Designing a Minibinder for an ATP-Cone Domain-Containing Protein

The site on this ATP-cone domain-containing protein poses a problem of mixed chemistry. Its largely helical surface sets acidic side chains beside methionines, alanines and aromatic rings, so a binder has to cover nonpolar surface while accommodating charges that are costly to strip of water.

Target sequence: MPGRAAAERIRKAIALVNEVADGAGDEEITPTEIAEAIRDCLELKEIEQGSNVRKYLGEALDAVSDGMPADFVAMTLYAALGALGESRPEL

Starting minibinder, 87 residues: SREEEAERILEAAYREYAREVRRLRRELGDDVDDEDLEFRREERQILIRKAEKLLDPLGELGFSPRETFFRFLALVKRRAREERRRR

Modelled complex:
């Protein structure tokens, strides 16, 4: 299904951010690793140019670069996941 | 004004968030540590759900998603500091 790979990648990025926010994960999860996970989402061709999903992913990547708190990055990634559900093409 | 209406909407969302967190404490036990992993994970889910609901009403007032999330997170943190000082 279109969007399944995008949803899985966004959820993977969310999991990394949540481990940072929990403080219970690996202490070596870095901003670079989070940024790479978000860039992996942006590489997917099925995420339409100009879409809200792509906008929120870009904002999340910028937030990581700006040093925003993990909770903020998580909120932005969850918005991307929500927008993906609204943009899902019919089969 | 747009700022006053945004503040009213943010405060209402905070009250809902706070009510759900109090319910969570009752469900997990009144003595649950704020640093308890289950409590923190559930509280984060509440935070995110309330923040997502703000996107449409604040968007209609001209606030971006970034501005919306920042203002809500700042409000939650400010209220937490105020509660600690009342002890």
């Amino acid at each position: 299904m279109p969007g399944r790979a995008a949803a899985e990648r966004i959820r993977k990025a969310i999991a990394l951010v949540n481990e940072v926010a929990d403080g219970a994960g690996d202490e070596e999860i870095t901003p670079t690793e989070i940024a790479e996970a978000i860039r992996d989402c942006l590489e997917l061709k099925e995420i339409e140019q100009g879409s809200n999903v792509r906008k929120y992913l870009g904002e999340a990547l910028d937030a990581v670069s700006d040093g925003m708190p993990a909770d903020f990055v998580a909120m932005t990634l969850y918005a991307a996941l929500g927008a993906l559900g609204e943009s899902r093409p019919e089969l | 004004s747009r700022e006053e209406e945004a503040e009213r909407i943010l405060e209402a969302a905070y009250r809902e968030y706070a009510r759900e967190v109090r319910r969570l404490r009752r469900e997990l036990g009144d003595d649950v540590d704020d640093e308890d992993l289950e409590f923190r994970r559930e509280e984060r889910q509440i935070l995110i759900r309330k923040a997502e609901k703000l996107l449409d009403p604040l968007g209609e007032l001209g606030f971006s998603p970034r501005e919306t999330f920042f203002r809500f997170l700042a409000l939650v943190k400010r209220r937490a500091r105020e509660e600690r000082r009342r002890r």

All structures and binding outcomes here come from computer prediction, with none measured at the bench. Each mutant carries replacements in the binder and is compared with the baseline, the best design up to that point.

Mutant 1. Leu37 rests on the target's Asp22 and Ala24, while Arg44 touches target Ala21 and forms a salt bridge with Asp22. What do L37M and R44P do together? Prediction: binding is weaker, and no reliable complex emerges. Proline removes a charge and tends to break helices, making it the likelier culprit, though the replacements are not separated.

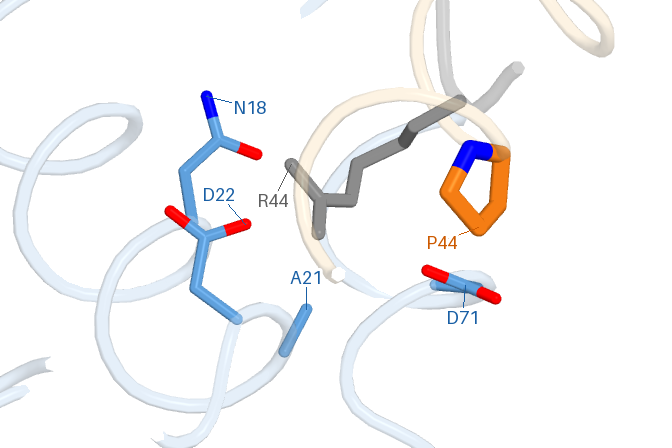
R44P overlaid on the baseline pose near target Asn18, Ala21, Asp22 and Asp71, with the old side chain gray, the new one orange and target residues blue. Each close-up shows one of several predicted models, with close polar atoms joined by dashes; some don't hold up in repeat predictions, and the text doesn't count them.

Mutant 2. Arg66, in helix 3, pairs with the target's Asp66 and leans on its Phe72. How does R66E fare? Prediction: affinity falls, and the binder's placement becomes uncertain. Reversing the charge probably turns attraction to the aspartate into repulsion.

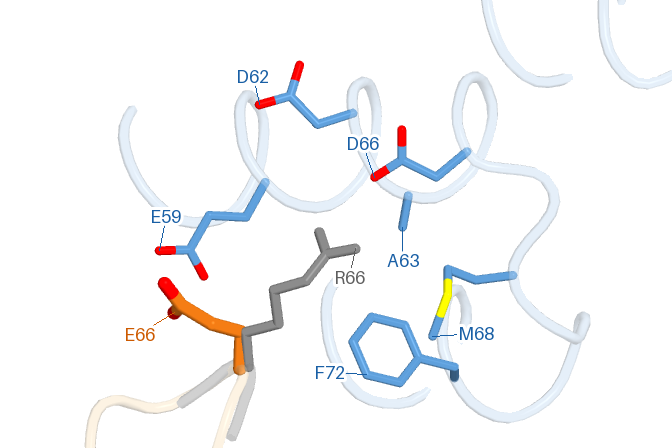
R66E overlaid on the baseline pose near target Asp62, Asp66 and Phe72.

Mutant 3. In helix 2, Arg41 makes a salt bridge to target Asp22, and Glu52 grazes target Tyr78. What follows from R41G with E52D? Prediction: this mutant is less likely to bind and has no dependable pose. Glycine gives up the ion pair, and both new residues suit helices less well, so either could contribute.

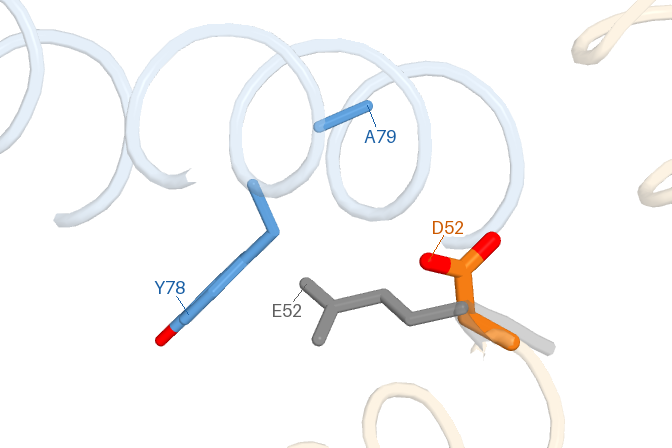
E52D overlaid on the baseline pose near target Tyr78 and Ala79.

Mutant 4. Arg40 hydrogen-bonds to the backbone of target Ala21 and Asp22 and lies against the latter. What is the effect of R40K? Prediction: it impairs binding, leaving the docking unresolved. Lysine keeps the charge but may be unable to reproduce arginine's spread of hydrogen-bond donors.

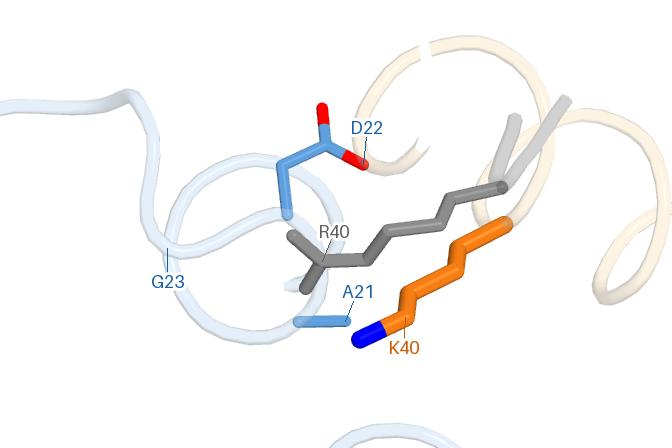
R40K overlaid on the baseline pose near target Ala21, Asp22 and Gly23.

Mutant 5. Leu47, in helix 2, sits against the target's Asp71 and Met75. What happens with L47F? Prediction: affinity rises sharply, and L47F enters the baseline. Phe47 itself keeps no consistent contact with the target. Instead, binder Ile48 gains a contact with target Asp71, Glu52 with Ala79, and Leu55 with Met75. Meanwhile binder Leu37 loses its packing on target Asp22, Arg40 its backbone bond to Ala21, and Pro65 its contact with Tyr56. The larger ring may act indirectly, shifting how the helices sit on the site.

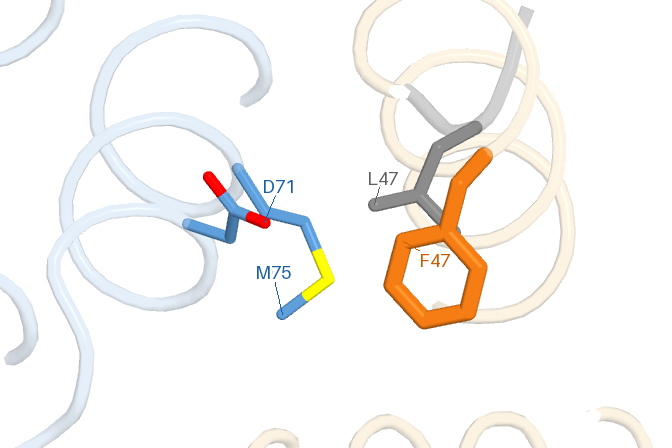
L47F with target Asp71 and Met75.

Mutant 6. Leu37 now only brushes target Asp22. What does L37P do alone? Prediction: binding is much weaker, with no trustworthy arrangement of the chains. So faint a contact hardly explains this. Proline may disturb helix 2, at least in this sequence context.

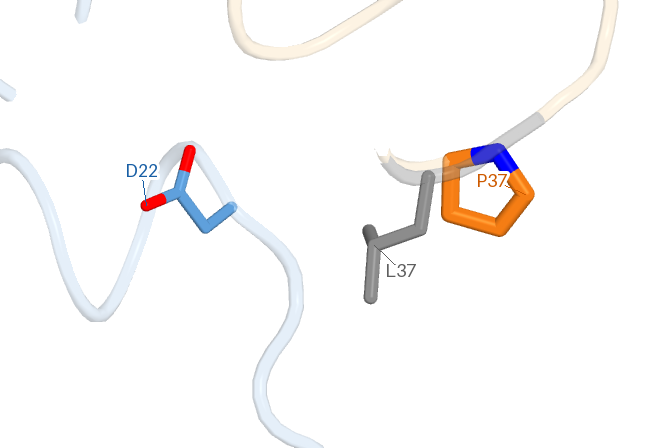
L37P overlaid on the baseline pose near target Asp22.

Mutant 7. Arg66 pairs with target Asp66 and touches its Met68 and Phe72, while binder Phe69 covers target Asp71, Phe72 and Met75. How does R66A combined with F69Y compare? Prediction: it is far less likely to bind and finds no settled position. Alanine forfeits the salt bridge and tyrosine brings a hydroxyl to a mostly nonpolar patch, but their shares of the loss are unknown.

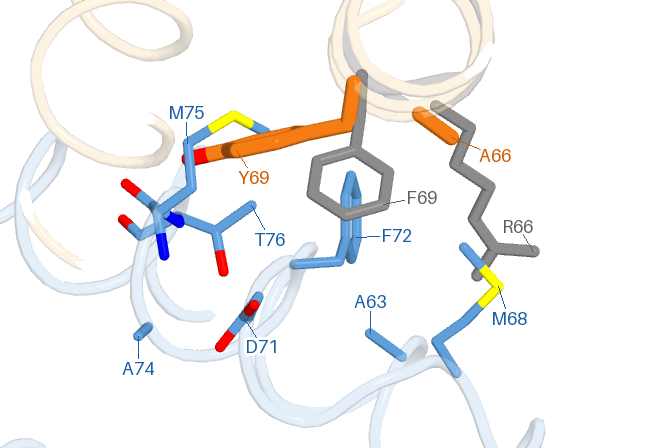
R66A and F69Y overlaid on the baseline pose near target Met68, Asp71, Phe72 and Met75.

Mutant 8. Arg66 has the same target partners, Asp66, Met68 and Phe72. What about R66V? Prediction: affinity drops steeply, and the pose is uncertain. Valine is nonpolar but short and uncharged. Together with the other replacements here, this suggests a need for both reach and positive charge.

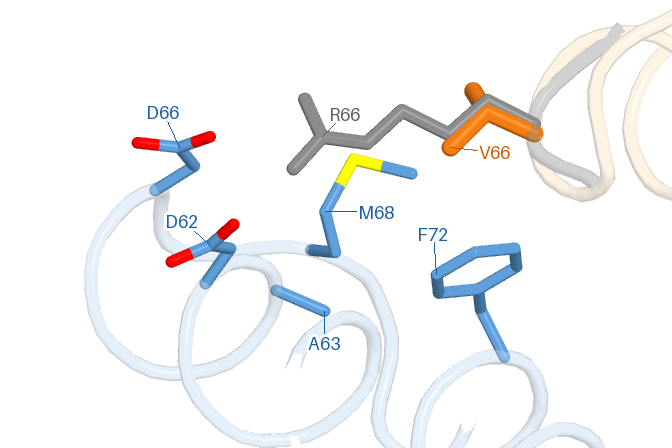
R66V overlaid on the baseline pose near target Asp66, Met68 and Phe72.

Mutant 9. Arg79, in helix 3, has no regular partner on the target. What comes of R79K? Prediction: it severely impairs binding, and no convincing complex forms. The charge is preserved, and interface contacts offer no explanation.

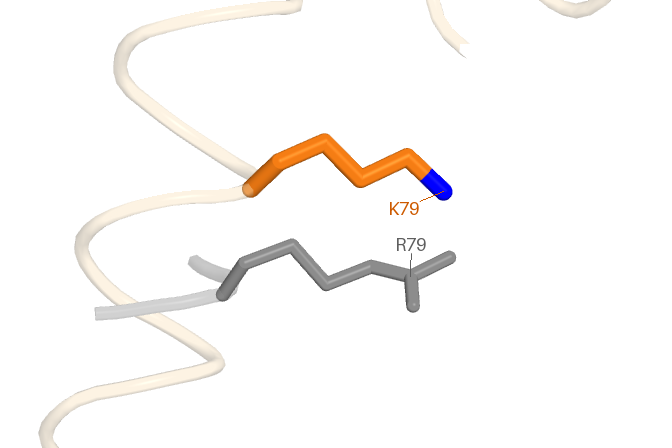
R79K, with no target residue near enough to draw.

Mutant 10. Arg41 lies against target Asp22 and forms an ion pair with it. How does R41E change things? Prediction: the mutant is much less likely to bind, and its position is undetermined. An acid facing another acid probably repels where arginine attracts.

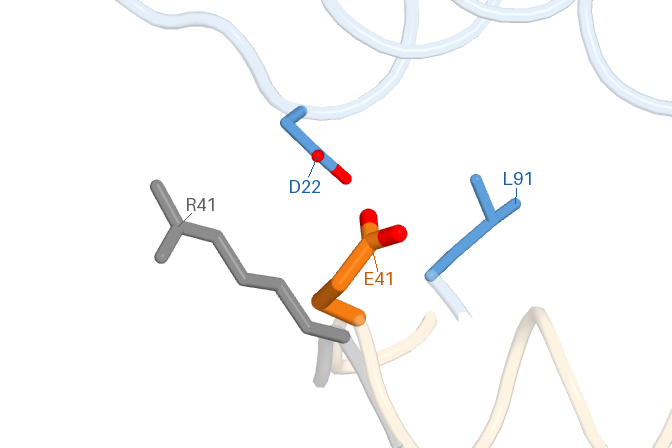
R41E overlaid on the baseline pose near target Asp22 and Leu91.

Mutant 11. Glu27, in helix 1, makes no lasting contact with the target. What results from E27A? Prediction: binding is stronger, and E27A joins L47F in the baseline. Ala27 also stays off the interface, so contacts do not account for the gain. Alanine may steady the helix, or one less negative charge may suit the acidic site.

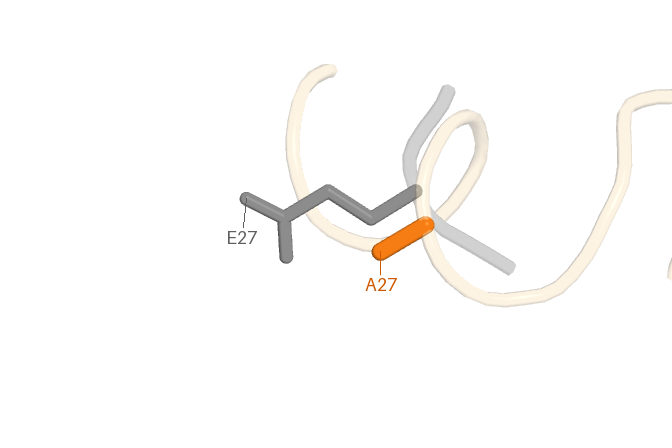
E27A, with no target residue in drawing range.

Mutant 12. Lys50 belongs to helix 2 but does not consistently reach the target. What does K50G bring? Prediction: it greatly reduces affinity, with no reliable docking. No lost contact explains this, but flexible glycine could loosen the helix that carries much of the interface.

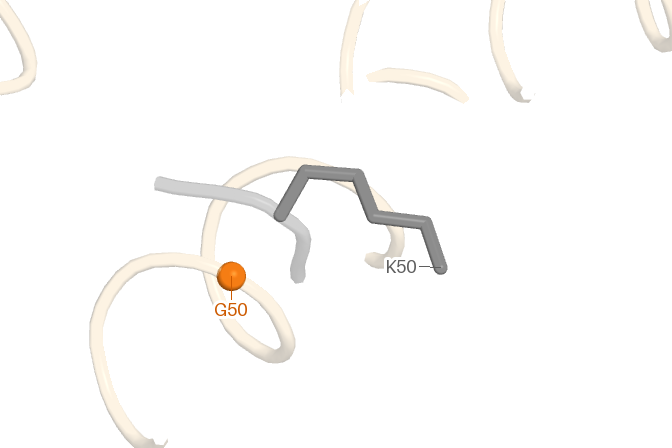
K50G, with no target residue close enough to show.

Mutant 13. Glu7 and Ile9, both in helix 1, lack persistent target contacts. How do E7R and I9L perform together? Prediction: binding is far weaker, and the complex is poorly defined. The interface gives no clue why, and neither replacement can be singled out.

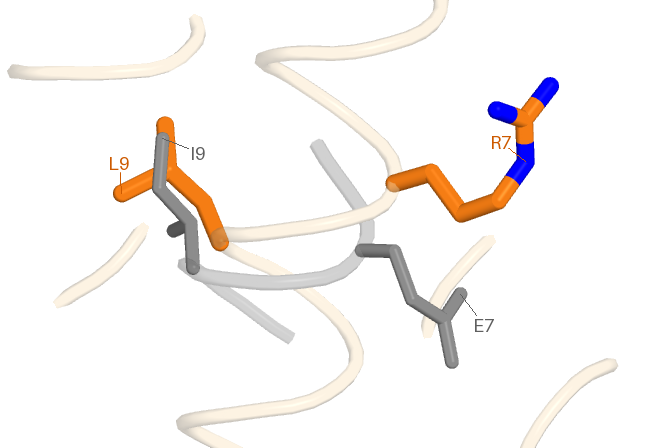
E7R and I9L, with no target residue nearby to draw.

Mutant 14. Ile48, in helix 2, nestles among target Asp71, Ala74, Met75 and Tyr78. What is the outcome of I48H? Prediction: affinity falls substantially. His48 touches Asp71 and hydrogen-bonds to it, but the contacts with Ala74, Met75 and Tyr78 disappear. The polar bond apparently cannot repay the loss of snug hydrophobic packing.

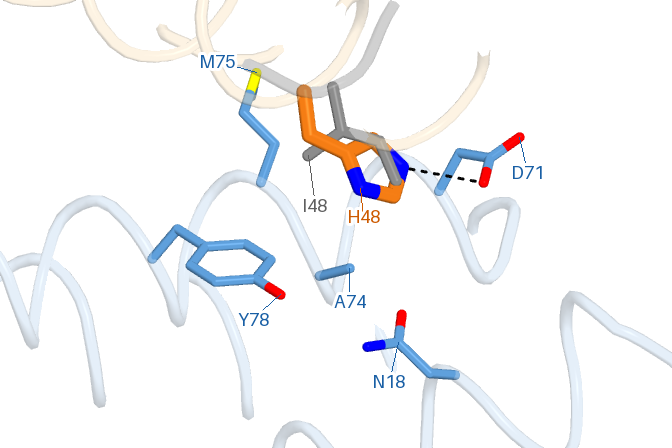
I48H with target Asp71, Ala74, Met75 and Tyr78.

Mutant 15. Phe69, in helix 3, lies across target Asp71, Phe72 and Met75. What happens with F69D? Prediction: it strongly impairs binding, leaving no credible pose. Aspartate removes the ring and probably puts a negative charge against nonpolar surface, close to the target's own Asp71.

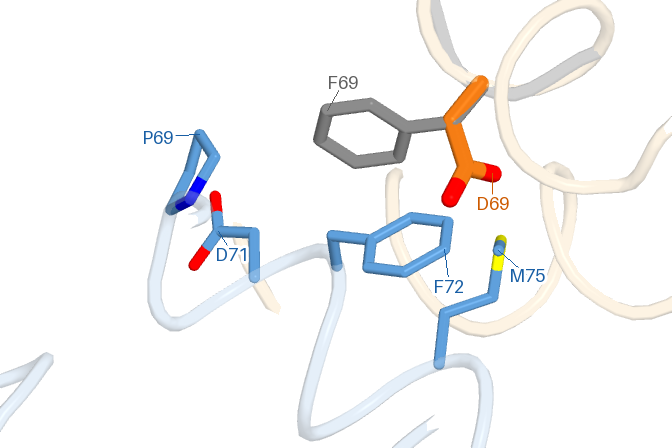
F69D overlaid on the baseline pose near target Asp71, Phe72 and Met75.

Mutant 16. Arg44 now forms salt bridges with target Asp22 and Asp71 and touches Ala21, while Leu55 rests on target Met75. What do R44Q and L55K do? Prediction: the mutant is far less likely to bind and lacks a definite pose. Glutamine cannot form ion pairs, and lysine adds charge at a hydrophobic contact. Either or both could be responsible.

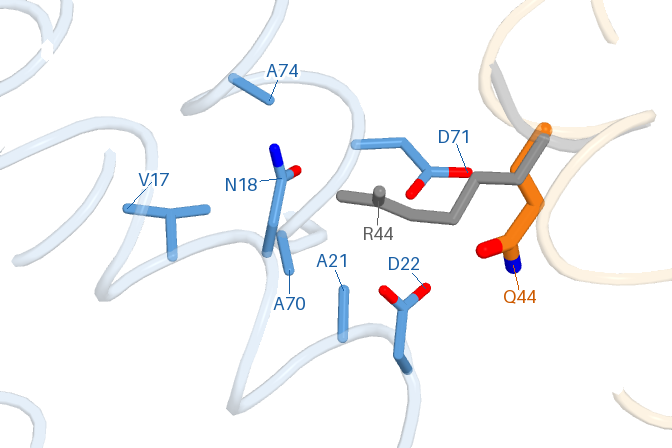
R44Q overlaid on the baseline pose near target Ala21, Asp22 and Asp71.

Mutant 17. Ala51, in helix 2, sits against target Met75. How does A51E fare? Prediction: affinity declines heavily, and the placement is unreliable. Glutamate is probably too bulky and too polar for a close fit against methionine.

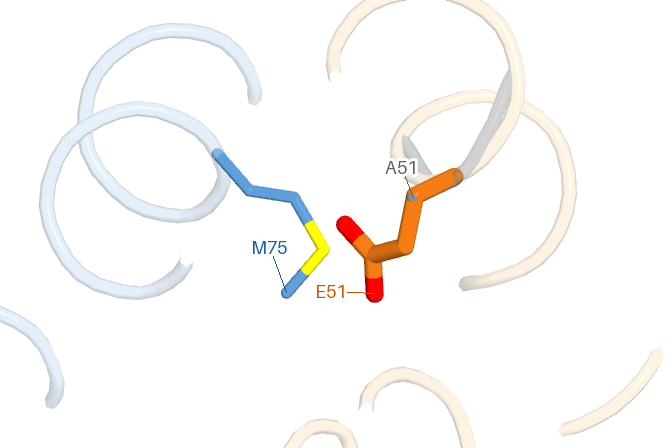
A51E overlaid on the baseline pose near target Met75.

Mutant 18. Phe69 still contacts target Asp71, Phe72 and Met75. What is the effect of F69I? Prediction: binding is much weaker, without a well-defined complex. Hydrophobicity alone seems insufficient, since branched isoleucine lacks the ring's broad, flat face. The mutant carrying tyrosine also loses, though its second replacement clouds that comparison.

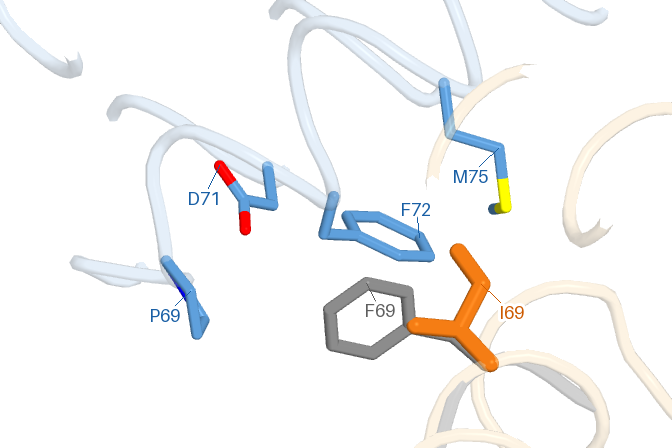
F69I overlaid on the baseline pose near target Pro69, Asp71, Phe72 and Met75.

Mutant 19. Leu37 skims target Asp22, and Phe70 rests on the target's loop residues Met68 and Pro69. What follows from L37P with F70L? Prediction: the pair enhances affinity, and both replacements are kept. Neither new residue holds a contact with the target, but binder Arg66 gains packing against target Asp66. Because L37P alone is predicted to impair binding in mutant 6, its effect may depend on F70L or on the since-added E27A. The credit cannot be assigned to either replacement.

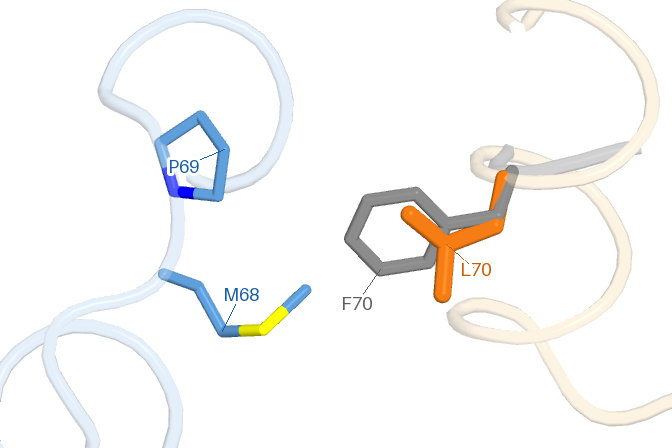
F70L with target Met68 and Pro69.

The best design overall is mutant 19, carrying E27A, L37P, L47F and F70L. It has a confidently modelled interface and is predicted to bind far more strongly than the starting design.

Final sequence: SREEEAERILEAAYREYAREVRRLRRALGDDVDDEDPEFRREERQIFIRKAEKLLDPLGELGFSPRETFLRFLALVKRRAREERRRR

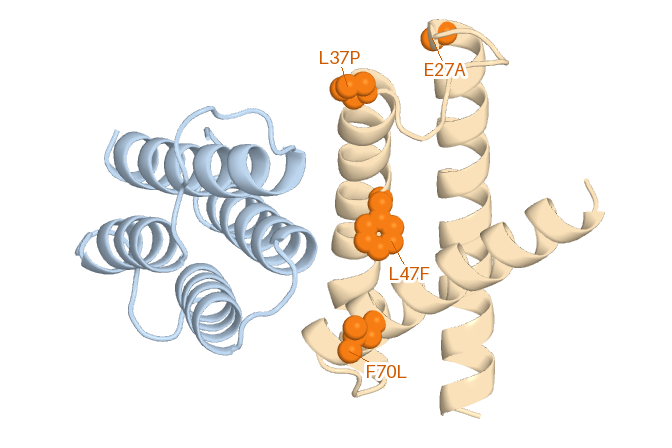
The final complex, with the target pale blue, the binder pale orange and side chains that differ from the start as orange spheres.

The predictions favor a hydrophobic center built around target Met75. Binder position 48 suits a nonpolar side chain such as isoleucine, position 51 a small one such as alanine, and position 69 a phenylalanine that also meets target Phe72. Leu55 extends this patch to target Tyr56.

Around that center, the predictions favor long, positive side chains: Arg41 at target Asp22, Arg44 bridging Asp22 and Asp71, and Arg66 at target Asp66, although position 44 is changed only in double mutants. Binder Gln45 adds hydrogen bonds to target Asn18 and Tyr78, while binder Asp56 remains near target Glu86, an untested pairing of like charges.

The changes to avoid are acids facing the target's aspartates, polar or charged groups in the hydrophobic center, and glycine within helix 2. Positions off the interface also matter: none of the four retained residues steadily touches the target, so the predictions appear to favor them for how they support and position the residues that do.